# Designing a nanobody against a Tissierella 4Fe-4S domain protein

The target was a 4Fe-4S Mo/W bis-MGD-type domain-containing protein from Tissierella, possibly just one domain of it. The site consisted mostly of loops, with a little helix and strand.

Target sequence: MQCQICPMKCELNIEENKEDNSYKVSGNRCPQGQKYALKEMTEPSRVVFSRVLLDSGPMSRLHVKTDDIVPSYLKDKFIEIIENTRVKAPVSKGAIIIEDIMNTGINVISTRKVNKI

Starting nanobody (VHH): QVQLQESGGGLVQPGGSLRLSCAASGSIASRARRGWYRQPPGKQREWVATISSIGVPHYADSVKGRFAISRDNAKNTVYLQMNDLKPEDTAVYYCNAYFFGLSSWGQGTQVTVSS

Backbone model:
Amino acid sequence: MQCQICPMKCELNIEENKEDNSYKVSGNRCPQGQKYALKEMTEPSRVVFSRVLLDSGPMSRLHVKTDDIVPSYLKDKFIEIIENTRVKAPVSKGAIIIEDIMNTGINVISTRKVNKI
Amino acid sequence: QVQLQESGGGLVQPGGSLRLSCAASGSIASRARRGWYRQPPGKQREWVATISSIGVPHYADSVKGRFAISRDNAKNTVYLQMNDLKPEDTAVYYCNAYFFGLSSWGQGTQVTVSS
Repeated sequence: MQCQICPMKCELNIEENKEDNSYKVSGNRCPQGQKYALKEMTEPSRVVFSRVLLDSGPMSRLHVKTDDIVPSYLKDKFIEIIENTRVKAPVSKGAIIIEDIMNTGINVISTRKVNKI
Repeated sequence: QVQLQESGGGLVQPGGSLRLSCAASGSIASRARRGWYRQPPGKQREWVATISSIGVPHYADSVKGRFAISRDNAKNTVYLQMNDLKPEDTAVYYCNAYFFGLSSWGQGTQVTVSS
């Protein structure tokens, strides 16, 4: 896991203790790296829902979602990218709107079909 | 770390089918992106299929329409249904679990497609 707390971008190692559901973190160069890693292991990452700009459709925005869960530290940046993305109708349900967003392997897909008007 | 164990490999005739299983352990297994990779004889490991933590599958072009990936989060297990097998599908198949900088691999299971 790469730490996102500071410019060092430490490569973190995480070991799970199954007996008490605890985690041991190493590779951090500062105390905040350990806190960061533990937060990501214990807080649920989630699918990001947002809207892109829609041209030639029945509304001005199209609801989209990520096709995988997103770490909490990337959520705001994903939303910024998504809200500044423009797409033209028609769009199929499940169509990929943004492929491989921020080189994460995660796609942003349409949640609905919209016809051109 | 996620621990992964593949099963279901074997010898099959062309046109046959096999179902691979990959059991996982560890608390992040249900949140991990899971996948299958394969290493043909004398070649580098290549991607076959992935399935997101929310069940969205993706496939390499060479296996689309023939292979199906699925997951059962209650059992922490991912399956690869391989149909219409061809000699070029012969490889060691590895399962993988990826969770944001954490990558785990199984030890592999041999699939041989031979007439």

Residues are numbered sequentially along each chain, without an antibody numbering scheme, and every mutation was in the binder. All structures and outcomes here were computed, not measured.

## Step 1: S27N

The S27N form was predicted to grip the target about as tightly as the start, which was retained. In CDR1, Ser27 had hydrogen-bonded to target Glu16 and Tyr23, whereas asparagine only grazed them. Those bonds apparently contributed little.

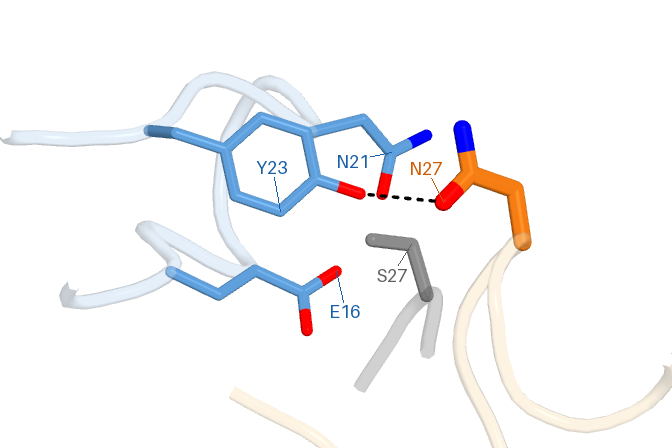
S27N near target Glu16, Asn21 and Tyr23, with the old side chain gray, the new one orange and target residues blue. These views use one predicted model apiece and draw its polar contacts as dashes; the discussion ignores those that don't recur across predictions.

## Step 2: R31T

The computed verdict on R31T was detrimental. Arg31 in CDR1 had hydrogen-bonded to the backbone of target Met41. Threonine may have been too short to substitute, but the variant had no reliable pose to inspect.

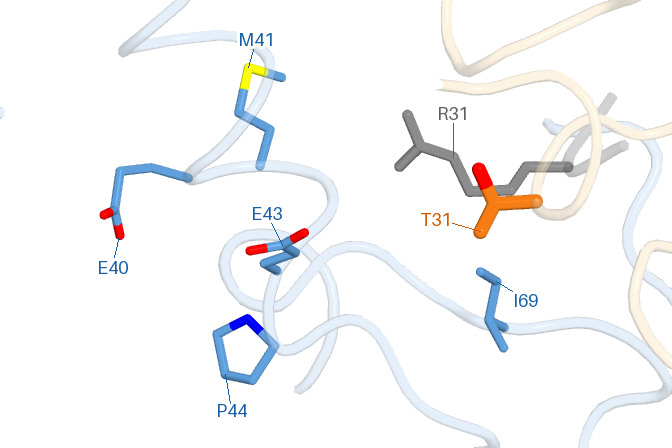
R31T near target Glu40, Met41 and Ile69.

## Step 3: F99W

According to the prediction, F99W bound worse than the starting design. Phe99 in CDR3 had rested against target Met41. The larger tryptophan could not be placed with confidence, leaving the cause unclear.

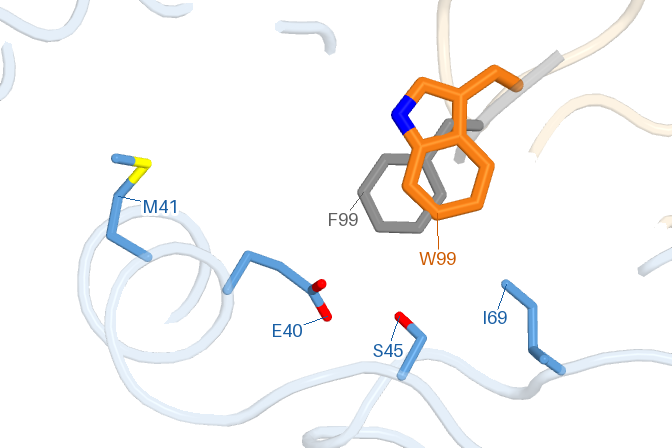
F99W near target Glu40, Met41 and Ile69.

## Step 4: R33K and I54F

This form was predicted to grip far less tightly. Arg33 in CDR1 had formed a salt bridge with target Asp68 and a hydrogen bond to the Thr104 backbone, while Ile54 in CDR2 lay against target Val47, Asp67 and Asp68. Lysine offers fewer hydrogen bonds and phenylalanine needs more room, so either could have contributed. No dependable pose emerged.

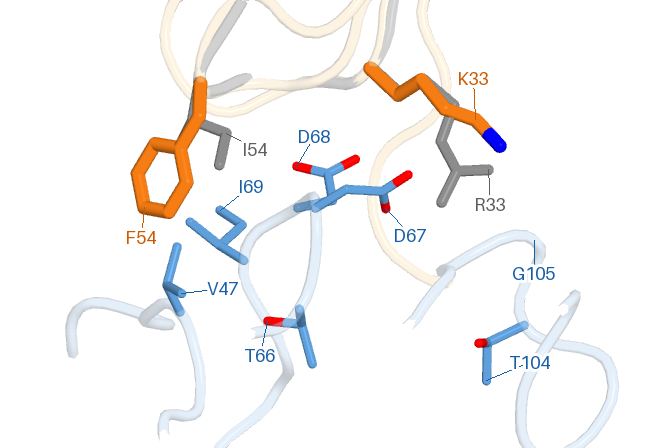
R33K and I54F laid onto the earlier pose, near target Val47, Asp67, Asp68 and Thr104.

## Step 5: H58Y

The computed verdict on H58Y was strongly beneficial, making it the best design so far. His58 in CDR2 had hydrogen-bonded to target Asp67. Tyrosine kept that bond, packed against the aspartate and added a hydrogen bond to target Asn107. Its longer reach probably suited this pose.

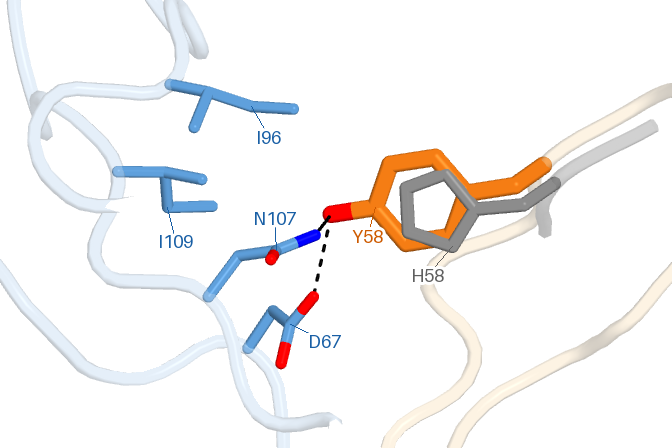
H58Y near target Asp67, Ile96 and Asn107.

## Step 6: R31T and F99W

In the prediction, this pair bound worse than the Tyr58 design. Threonine preserved the packing that Arg31 now made against target Ile69, while tryptophan lost Phe99's faint contact with target Glu40 and Ile69. Such small changes did not clearly explain the decline.

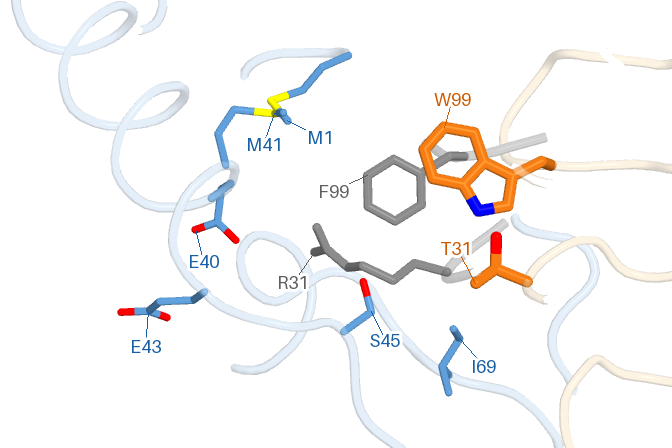
R31T and F99W near target Glu40, Met41 and Ile69.

## Step 7: P57A and Y58H

The modelled grip of this form was far weaker. Neither proline nor alanine at CDR2 position 57 touched the target steadily. His58 kept the bond to target Asp67 and packed against Ile96, but lost Asn107. Undoing step 5 plausibly hurt, though removing proline could also have loosened the loop.

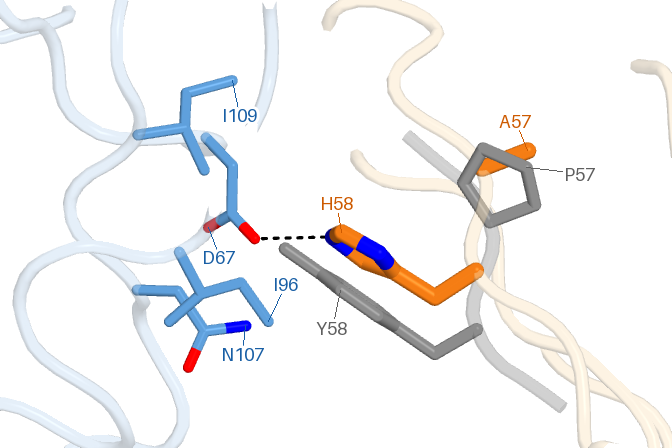
P57A and Y58H near target Asp67, Ile96 and Asn107.

## Step 8: A29P

A29P was computed to be strongly detrimental. Neither residue at this CDR1 position made steady target contact, yet the pose shifted and binder Arg33 gained a salt bridge with target Asp67. Proline restricts the backbone and may have reshaped the loop, but the contacts did not account for the loss.

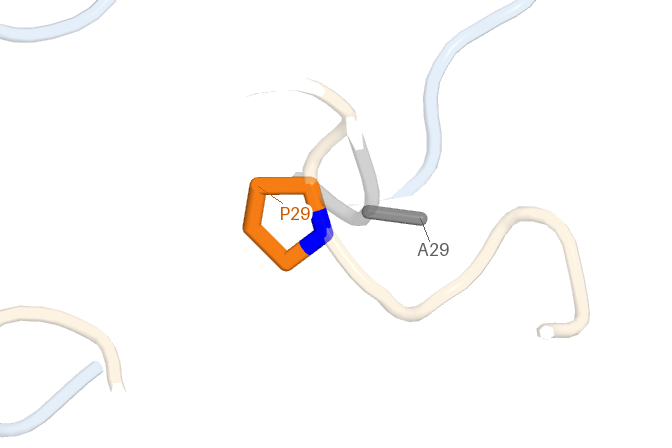
A29P, with the old binder laid onto the new pose and no target residue close enough to draw.

## Step 9: R33Q

According to the prediction, R33Q bound far worse than the best design so far. Arg33 had paired with target Asp68, and had both packed against Gly105 and hydrogen-bonded to its backbone. Shorter, neutral glutamine presumably could not do all this, and it yielded no trustworthy pose.

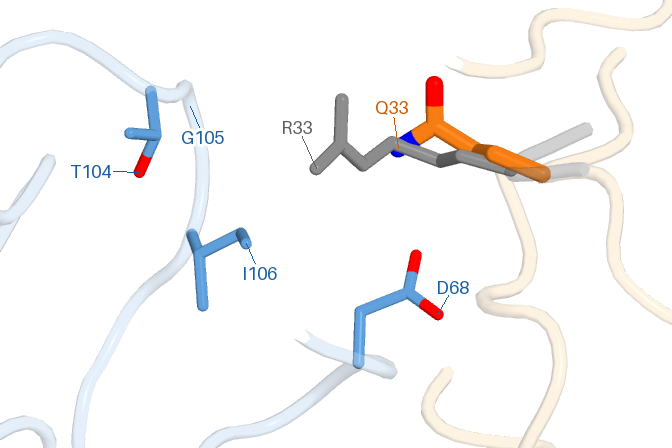
R33Q near target Asp68, Thr104 and Gly105.

## Step 10: R33Y

The R33Y form was expected to grip far less tightly, and its pose was uncertain. Tyrosine offered bulk and a hydroxyl, but its rigid, uncharged ring was probably a poor replacement for arginine between target Asp68 and Gly105.

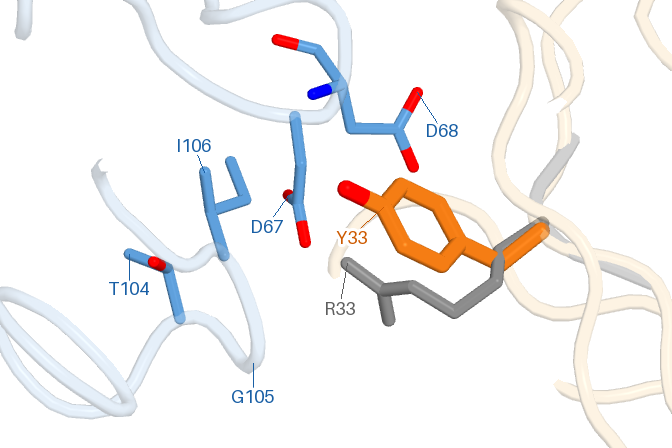
R33Y laid onto the earlier pose, near target Asp68 and Gly105.

## Step 11: F100I

The computed verdict on F100I was detrimental. Phe100 in CDR3 had packed against target Ile69 and Pro71, whereas isoleucine reached only Pro71. A broad ring seemed to cover this nonpolar patch better.

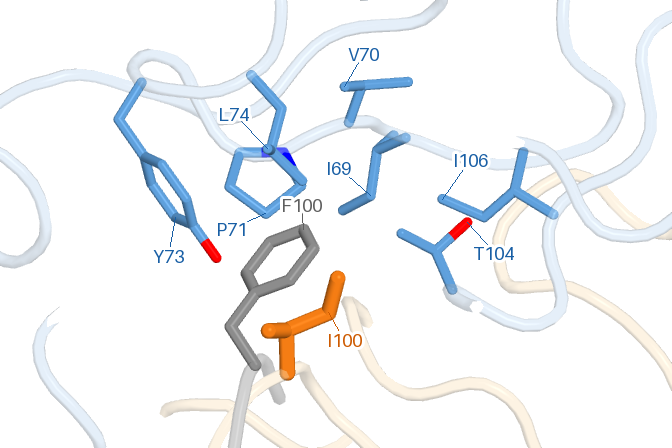
F100I near target Ile69, Pro71 and Leu74.

## Step 12: S27I and S53T

This variant was predicted to bind worse than the Tyr58 design. Ile27 exchanged serine's hydrogen bond to target Tyr23 for packing that included Ile14, Tyr23 and Met41. In CDR2, Thr53 kept serine's hydrogen bonds to target Asp68 and added packing there. The extra contact brought no benefit, and neither mutation could be singled out.

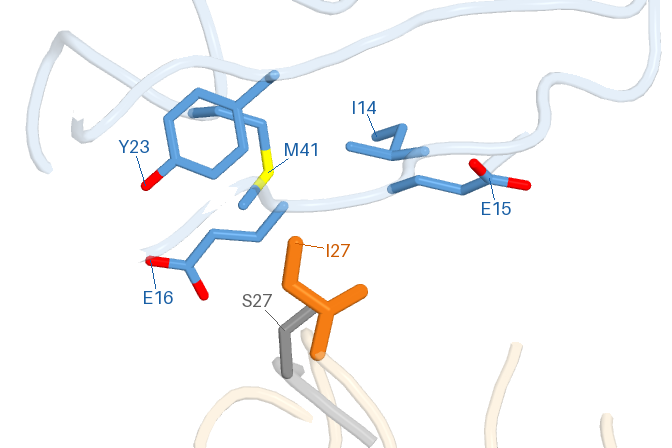
S27I near target Ile14, Tyr23 and Met41, with the old binder laid onto the new pose.

## Step 13: A29P and F99W

This form was predicted to grip more tightly and became the best design so far. Pro29 made no steady contact and Trp99 only brushed target Asn103, but the pose shifted. Binder Arg33 switched its salt bridge from target Asp68 to Asp67, binder Ser52 packed against Asp67, and binder Arg31 gained a hydrogen bond to target Ser45. Meanwhile, Ile54 lost target Val47 and Tyr58 lost target Asn107.

Both mutations had hurt in earlier settings, so the gain probably arose from their joint effect on the binder's placement.

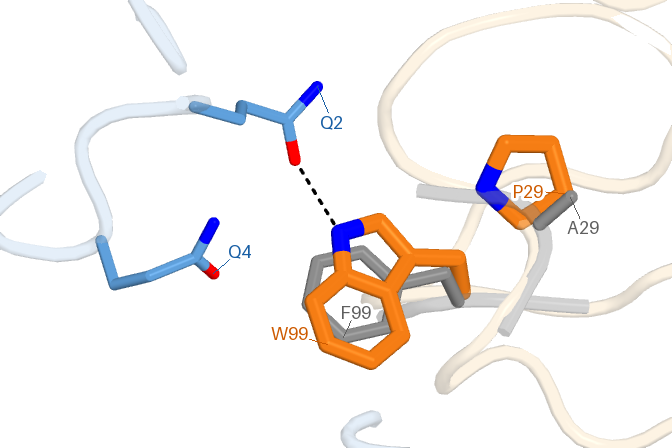
A29P and F99W with target Gln2 and Gln4, the old binder laid onto the new pose.

## Step 14: S53V and Y98F

The pair was computed to be strongly detrimental, with no reliable pose. Ser53 had hydrogen-bonded to target Asp68, and Tyr98 in CDR3 to target Asp100. Each mutation removed a hydroxyl suited to an aspartate partner, so either or both could have been responsible.

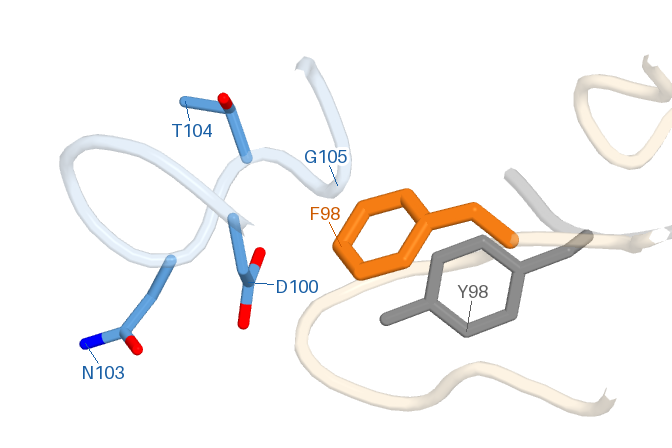
Y98F near target Asp100, Asn103 and Gly105.

## Step 15: R31N and Y58N

According to the prediction, this variant bound far worse than the step 13 design. The pose moved, and Asn31 lost arginine's contacts with target Ser45 and Ile69. Asn58 merely skimmed the target, giving up tyrosine's bond to Asp67 and packing against Ile96. Asparagine may have been too small at position 58, though that mutation was not isolated.

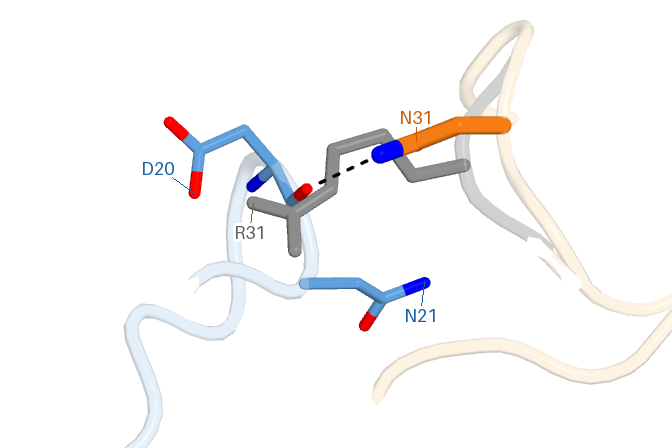
R31N near target Asp20 and Asn21, with the old binder laid onto the new pose.

## Step 16: R31T and Y58H

The modelled grip of this form was tighter, and it became the best design so far. Thr31 gave up target Ser45 and Ile69 and scarcely reached Asp68. His58 preserved the bond to target Asp67 and the packing against Ile96, while binder Arg33 lost its salt bridge and its hydrogen bond to target Gly105.

These losses did not explain the gain. However, tyrosine had already lost target Asn107, which may be why histidine now sufficed.

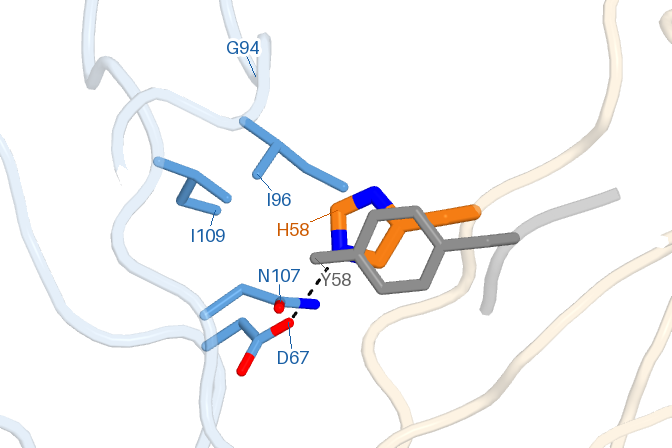
Y58H near target Asp67, Ile96 and Asn107.

## Step 17: R33G

The computed verdict on R33G was strongly detrimental, and no convincing pose remained. Arg33 had only been packing against target Gly105, so its value apparently went beyond a salt bridge. Glycine removed that packing and may have made the loop more flexible.

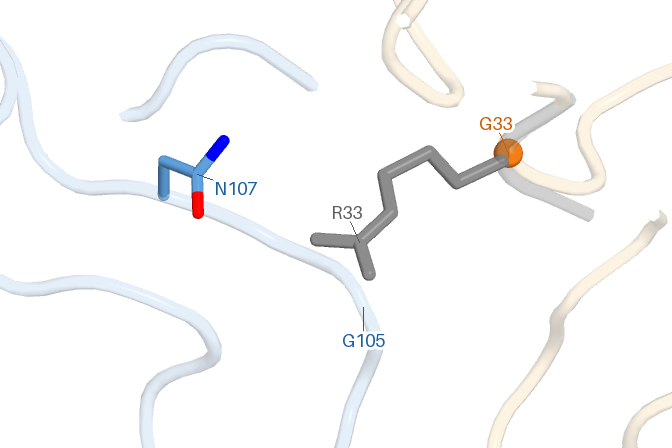
R33G laid onto the earlier pose, near target Gly105 and Asn107.

## Step 18: I54Y and Y98R

This variant was predicted to bind far worse than the step 16 design and could not be placed reliably. Ile54 had nestled against target Asp67 and Asp68, where tyrosine may have been too bulky. Tyr98 had bonded to target Asp100 and packed against Gly105; arginine offered a complementary charge but no aromatic ring. The two effects could not be separated.

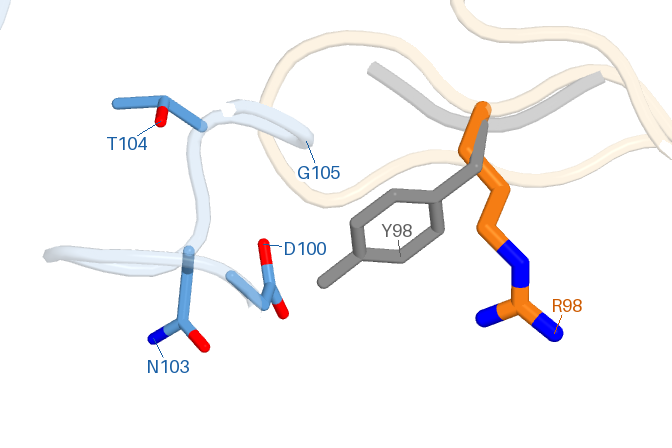
Y98R laid onto the earlier pose, near target Asp100 and Gly105.

## The overall best design

The step 16 design carried A29P, R31T and F99W, with position 58 back to histidine. It was predicted to bind far better than the start, with a confidently modelled interface.

Final sequence: QVQLQESGGGLVQPGGSLRLSCAASGSIPSTARRGWYRQPPGKQREWVATISSIGVPHYADSVKGRFAISRDNAKNTVYLQMNDLKPEDTAVYYCNAYWFGLSSWGQGTQVTVSS

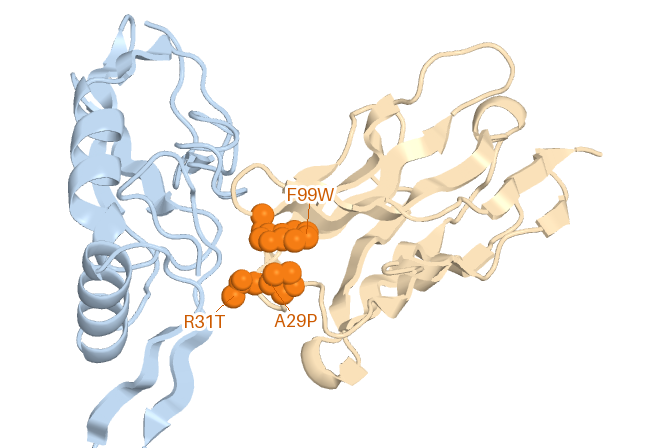
The final complex, with the target pale blue, the binder pale orange and side chains differing from the start as orange spheres.

## What this target wants from a binder

The predictions favored a CDR2 fitted around target Asp67 and Asp68, with hydrogen bonds from Ser52 and Ser53 and compact packing from Ile54 and Val56. Position 58 did best with a polar ring that bonded to target Asp67, either tyrosine or histidine depending on the context.

In CDR3, they favored Tyr98 bonding to target Asp100 and an aromatic Phe100, which finally packed against target Leu74 and Thr104. Backbone hydrogen bonds tied Phe100 and Gly101 to the target's Asn103–Thr104 stretch. In CDR1, they favored Arg33 against target Gly105, since every variant that replaced it fared far worse.

The predictions also argued against aromatic bulk at position 54 and the loss of hydroxyls at 53 and 98, although those changes were only tested in pairs. Pro29, Thr31 and Trp99 were favored only in combination with other mutations, so none should be expected to help alone.